The target was an acyl carrier protein from Streptomyces, or possibly one domain of it. The site was a mostly helical surface, with adjoining loops, that mixed hydrophobic and charged residues.

Target sequence: MATTRRETLEDLIHWRRDLPELRAALRRHTGPATVTFTRSHAAAALERTIAGLAIPSQLAAWTQAVHFEEDVDINDNDLDLLTQFLLELSTPELFTPVTLATCQHWLVRLRSTLDG

Starting binder, a 126-residue nanobody numbered sequentially along its chain: QVQLVESGGGLVQAGDSLRLSCAASGRTDGIFAMAWFRQAPGKEREFVAAIIFRYGSTYYADSVRGRFTISKDNAKNTVNLRMNSLKSEDTAIYYCAAMTAYEDDESNDPYVKHYWGQGTQVTVSS

This is the structural model for those sequences.
């Protein structure tokens, strides 16, 4: 099955594939495409890590890939919240280390503001 | 490779306003965010405010939200911190940080690095 840039960007924000594979595919597919990063994508990545399906260092690397991808837009209604999520988890040396506790804290934050 | 110079610090009274500036020079093309941190005597350095260049989004520590405003001068690689309604608790050395992402020559993966200024003292008397 042929993979387009949009399909690869969707796989990235849903974290459907290993990160090295996603990075390689994005370098191959350079046409115009845009996807939107949402609270649901962030929450799912946190849930994956809390469940032990990924380790915190993998979450940090995934967050960097999403944050630095220019073709990933951020949902306007959640811009400040999601850019804070992306910045803090992509540069943990300046903020808080990515741990299970950090993931749980962020998940609570993302869920509590979904209704507000 | 990035040099940061803070300015605008000084001695002010509680309730006053003050404006800090941070000018970035050198290899500035990789800067994706700039932030202010502060360190009071005997305390750990703490986050104050950040601005993310691509999105224009800003966010603040709870202790300063509503009083401080971070902004970027689009004509320069300069960010400002306008500090209103200053309190004695705001007394600290304020540090500018720049966060950069460059492509690693061999792996093509992003290489994230950050830089600090030397700091500017803000003292708020009661």
């Amino acid at each position: 099955m042929a993979t387009t840039r949009r399909e690869t960007l969707e796989d990235l924000i849903h974290w459907r594939r290993d990160l090295p594979e996603l990075r390689a595919a994005l370098r191959r597919h350079t046409g115009p495409a845009t996807v939107t990063f949402t609270r649901s994508h962030a929450a799912a990545a946190l849930e994956r890590t809390i469940a032990g399906l990924a380790i915190p260092s993998q979450l940090a690397a995934w967050t960097q890939a999403v944050h630095f991808e220019e073709d990933v837009d951020i949902n306007d209604n959640d811009l400040d919240l999601l850019t804070q999520f992306l910045l803090e988890l992509s540069t943990p040396e300046l903020f808080t280390p990515v741990t299970l506790a950090t993931c749980q804290h962020w998940l609570v934050r993302l869920r509590s503001t979904l209704d507000g | 490779q990035v040099q940061l110079v803070e300015s605008g610090g000084g001695l002010v009274q509680a309730g006053d306003s003050l404006r800090l500036s941070c000018a970035a020079s050198g290899r500035t093309d990789g800067i994706f965010a700039m932030a202010w941190f502060r360190q009071a005597p005997g305390k750990e350095r703490e986050f104050v405010a950040a601005i993310i260049f691509r999105y224009g989004s800003t966010y603040y520590a709870d202790s300063v939200r509503g009083r401080f405003t971070i902004s970027k001068d689009n004509a320069k690689n300069t960010v400002n911190l306008r500090m209103n309604s200053l309190k004695s608790e705001d007394t600290a050395i304020y540090y500018c940080a720049a966060m950069t992402a460059y492509e690693d020559d061999e792996s093509n993966d992003p290489y994230v690095k950050h830089y600090w200024g030397q700091g500017t003292q803000v003292t708020v008397s009661s």

All structures and outcomes here were computed, and only experiments could confirm them.

Our model suggested that A33V greatly hindered recognition of the target. This CDR1 alanine had only grazed target L87, and with valine the binder could not be placed reliably. The position probably lacked room for a branched side chain.

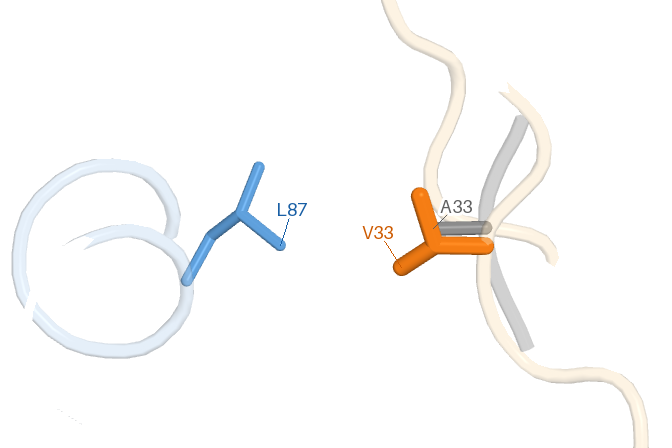
A33V beside target L87, with the old side chain gray, the new one orange and the target blue. The close-ups each come from a single predicted structure, whose polar contacts are dashed; only those that persist from model to model count as bonds in the text.

In the Y55R mutant, the predicted interaction was weakened. The CDR2 tyrosine had rested against target I74, L79 and T83. Arginine touched target D73 and I74 and hydrogen-bonded to the V72 backbone, but left L79 and T83, while binder S57 also lost its hold on T83. A flexible, charged chain seemed a poor substitute for a ring on this largely hydrophobic patch.

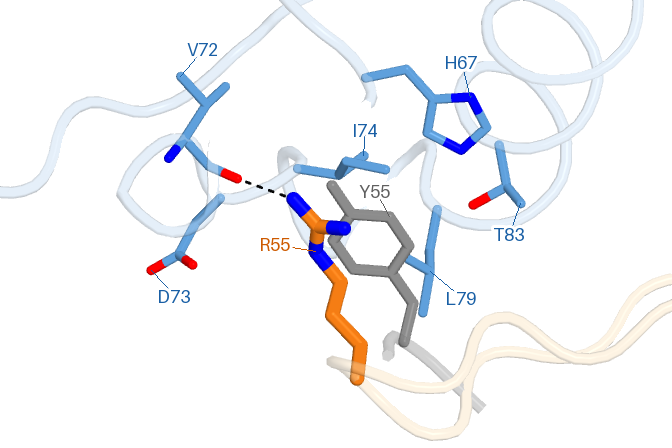
Y55R with target V72, D73, I74, L79 and T83.

The call for S57W/A101I was that predicted binding fell sharply. S57 in CDR2 had touched target L79 and hydrogen-bonded to T83, and A101 in CDR3 had met target F68. The bulkier pair gave no dependable complex, and neither mutation could be blamed alone.

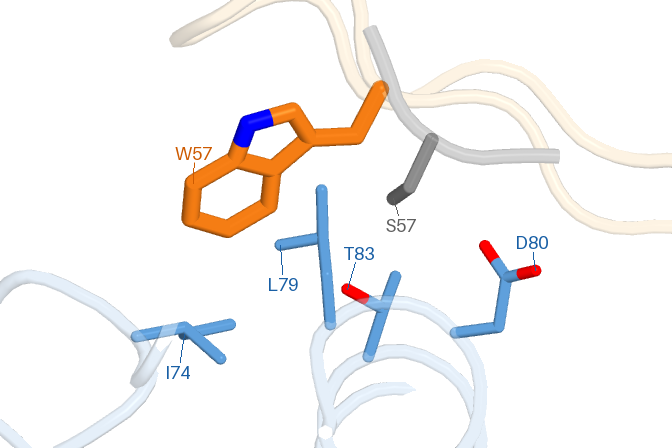
S57W with target I74, L79, D80 and T83.

Modelling indicated that A50M severely impaired recognition. The CDR2 alanine had just reached target L87, and methionine left the binding mode uncertain, perhaps by crowding the interface.

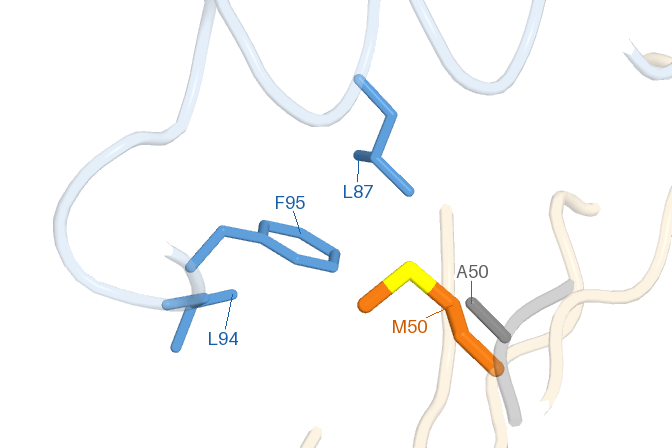
A50M with target L87, L94 and F95.

In the S57Y/Y59V/N108D mutant, the computed interaction was weaker. In CDR2, Y57 kept target L79 but lost the hydrogen bond to T83, while V59 kept target Q84 and traded L87 for T83. In CDR3, D108 turned a faint contact with target R27 into a salt bridge, apparently too little to compensate. The starting design remained the running best.

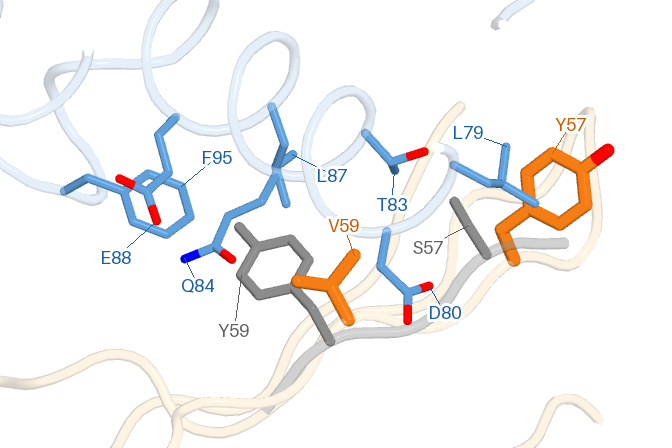
Y59V and S57Y with target L79, T83, Q84 and L87.

For A101K, the call was that predicted binding rose sharply, making this mutant the running best. Like alanine, lysine lay against target F68, and its longer hydrocarbon stem may have covered the ring better. Elsewhere, binder F32 reached target T91 and binder Y59 gained packing and a hydrogen bond with target E88, so some of the benefit may have been indirect.

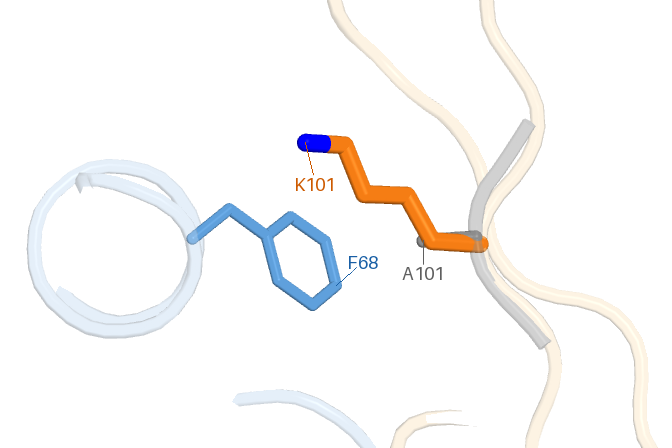
A101K beside target F68.

Our model suggested that S57Y, added to that design, strongly hindered recognition. Serine had fitted against target L79, D80 and T83, hydrogen-bonding to the last. Tyrosine lost that bond and the D80 contact. Binder F32 and A33 also came away from target L87, and binder Y55 from target L79, as though the ring had wedged the surfaces apart.

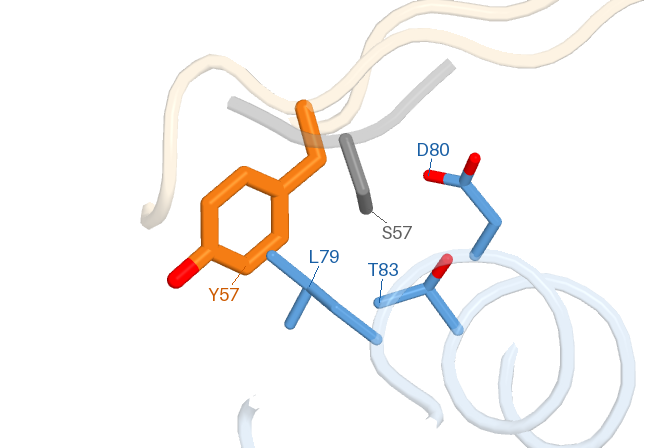
S57Y with target L79, D80 and T83.

In the Y55F/M99A mutant, the modelled interaction was strengthened, and both mutations were carried forward. Phenylalanine gave up a hydrogen bond that tyrosine had by then formed with the target V72 backbone, but stayed on I74, L79 and T83. In CDR3, A99 shed most of methionine's packing against target L87, T91 and L94, and binder F32 also lost T91. These losses did not explain the gain.

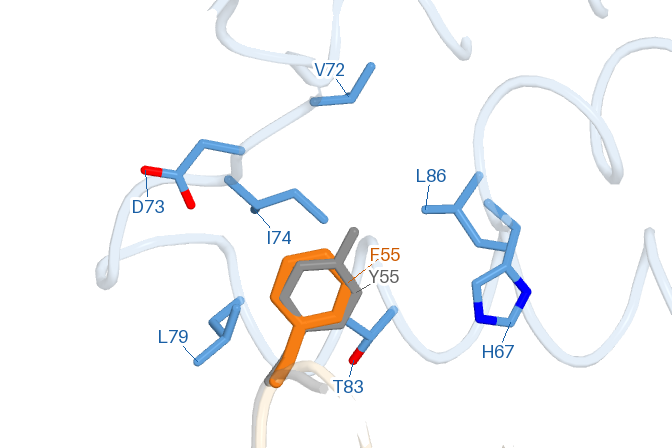
Y55F with target V72, I74, L79 and T83.

The prediction for R54Y/T58S/V112I was that binding dropped steeply. In CDR2, R54 had hydrogen-bonded to the target backbone at H67, E69, E70 and V72, while T58 had only skimmed target D80. V112 in CDR3 had leaned on target F68. No reliable complex emerged. Tyrosine was unlikely to reproduce arginine's bonds, although its effect was not isolated.

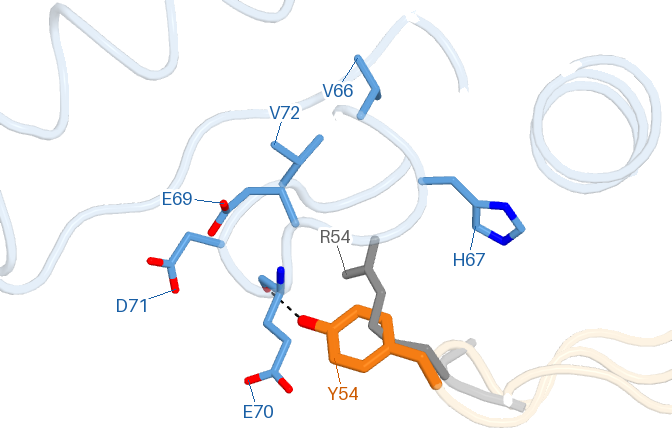
R54Y with target H67, E69, E70 and V72.

According to the model, A50G/R54A/Y59K greatly hindered recognition, leaving no trustworthy binding mode. The mutations removed a methyl near target L87, the arginine that held the target backbone, and the tyrosine spanning target Q84, L87 and E88. Any of these could have contributed.

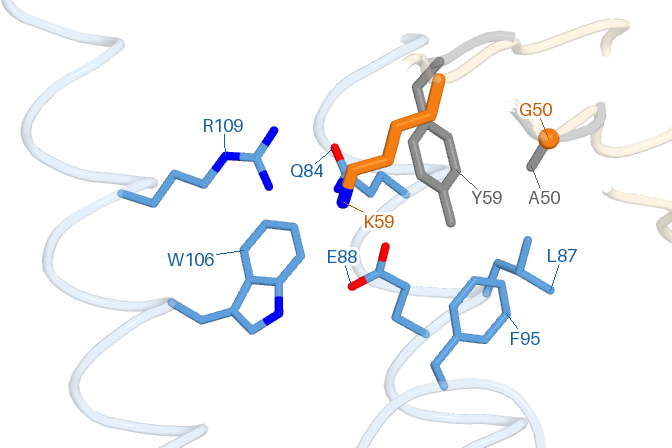
Y59K and A50G, laid onto the earlier design's pose, with target Q84, L87, E88 and F95.

In the F32L/A50L/S57I mutant, the predicted interaction was much weaker, and the binder's placement was unresolved. F32 in CDR1 had nestled among target H67, F68 and L87. Losing that ring, crowding position 50 and removing the serine's hydrogen bond to target T83 were all plausible causes.

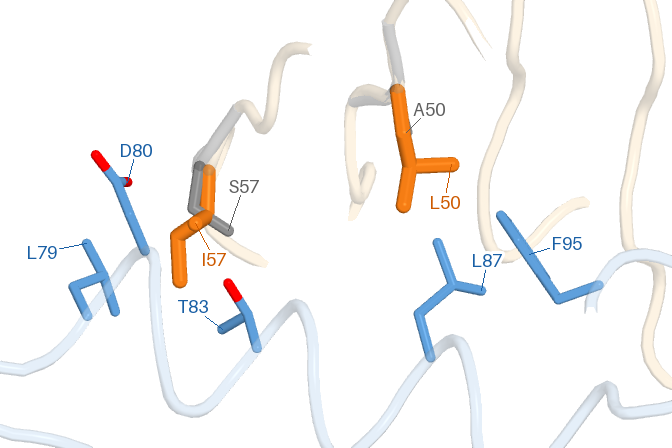
S57I and A50L, laid onto the earlier design's pose, with target L79, T83, L87 and F95.

The call for A33G/I52V/R54K was that predicted binding went up, and all three mutations joined the running best. G33 drew back from target L87, while V52 in CDR2 retained target T83 and L87. K54 lay against target H67 and kept backbone hydrogen bonds to E69 and V72, losing those to H67 and E70. Binder F55 gained target D73, and binder A99 and V112 gained target T91. The smaller side chains may together have let the binder settle closer.

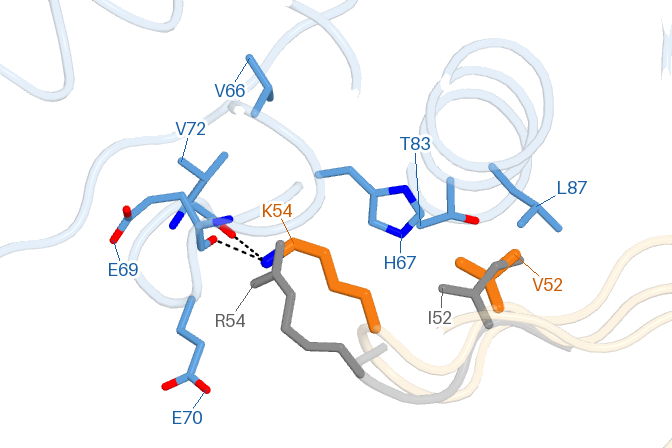
R54K and I52V with target H67, E69, V72, T83 and L87.

Our model suggested that P110E/V112L badly hindered recognition. The CDR3 proline had sat against target R23 and F68, whereas glutamate found no lasting partner. L112 kept target Q64 and F68 but lost T91, and the salt bridge between binder D109 and target R23 disappeared. Proline's rigidity may have supported the loop, though leucine could also have been responsible.

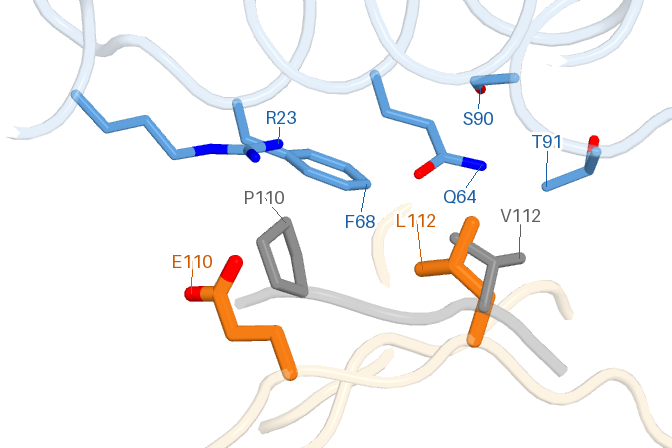
V112L and P110E with target R23, Q64, F68 and T91.

In the D109G mutant, the computed interaction was roughly preserved, and the running best kept its aspartate. Glycine at this CDR3 position hardly reached target R23, suggesting that the lost salt bridge had contributed little overall.

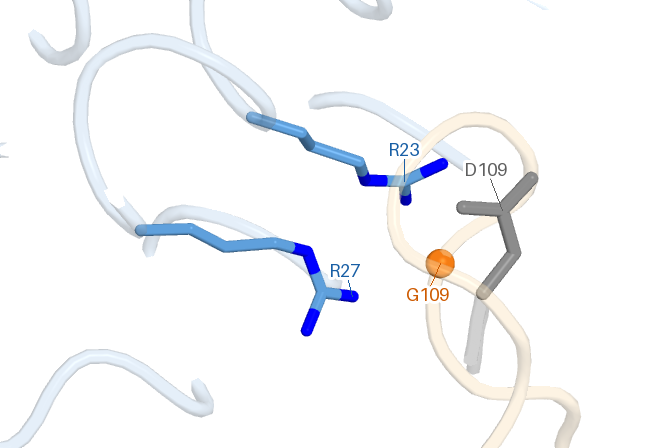
D109G with target R23 and R27.

For F55Y, predicted binding was essentially flat, so phenylalanine stayed. Tyrosine kept target I74, L79 and T83, exchanged D73 for L86 and restored the hydrogen bond to the V72 backbone. Binder K54 added a bond to the target H67 backbone and contact with E70. The ring therefore seemed to matter more than the hydroxyl, hinting that M99A had driven the earlier joint gain, although the background differed.

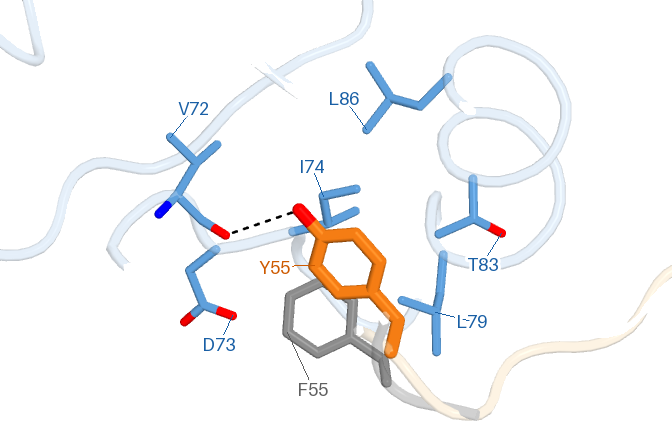
F55Y with target V72, I74, L79, T83 and L86.

Modelling suggested that F55I severely hindered recognition. Phenylalanine had stretched across target D73, I74, L79 and T83, but isoleucine gave no convincing complex. Hydrophobicity alone appeared insufficient without a ring's reach and flat face.

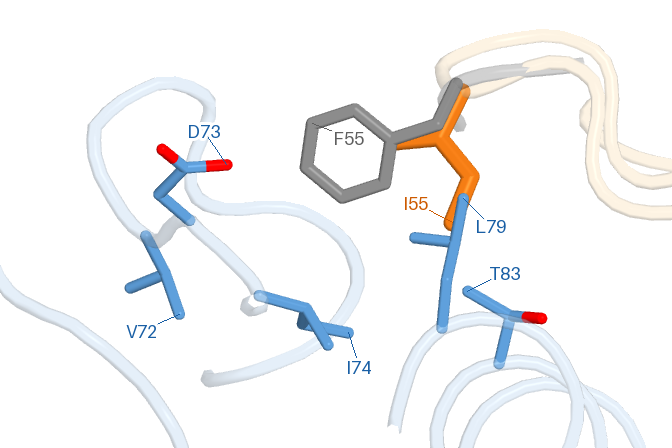
F55I, laid onto the earlier design's pose, with target D73, I74, L79 and T83.

The best design overall carried A33G/I52V/R54K/Y55F/M99A/A101K. It was predicted to bind far better than the starting nanobody, with a confidently modelled interface.

Final sequence: QVQLVESGGGLVQAGDSLRLSCAASGRTDGIFGMAWFRQAPGKEREFVAAIVFKFGSTYYADSVRGRFTISKDNAKNTVNLRMNSLKSEDTAIYYCAAATKYEDDESNDPYVKHYWGQGTQVTVSS

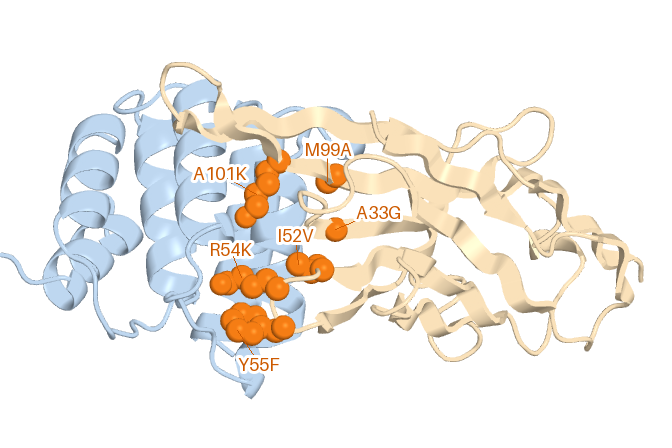
The final complex, with the target pale blue, the binder pale orange and side chains that differ from the start as orange spheres.

The predictions favored a binder that covered the target's hydrophobic residues. Binder F32, K101, P110 and V112 gathered around target F68, with lysine clearly preferred to alanine at 101. Binder F32, V52 and Y59 covered target L87, with Y59 also hydrogen-bonding to E88, and framework F37, F47 and W116 met the target's L94 and F95 patch. In CDR2, the preferred side chains were phenylalanine or tyrosine at 55, a small hydrogen-bonding serine at 57, and lysine or arginine at 54 to donate hydrogen bonds to the target backbone. Small residues suited binder positions 33, 50 and 99.

The predictions disfavored added bulk at binder 33, 50 or 57, loss of the ring at 55, and the P110E/V112L pair. Salt bridges to target R23 or R27 appeared to matter less than a close fit.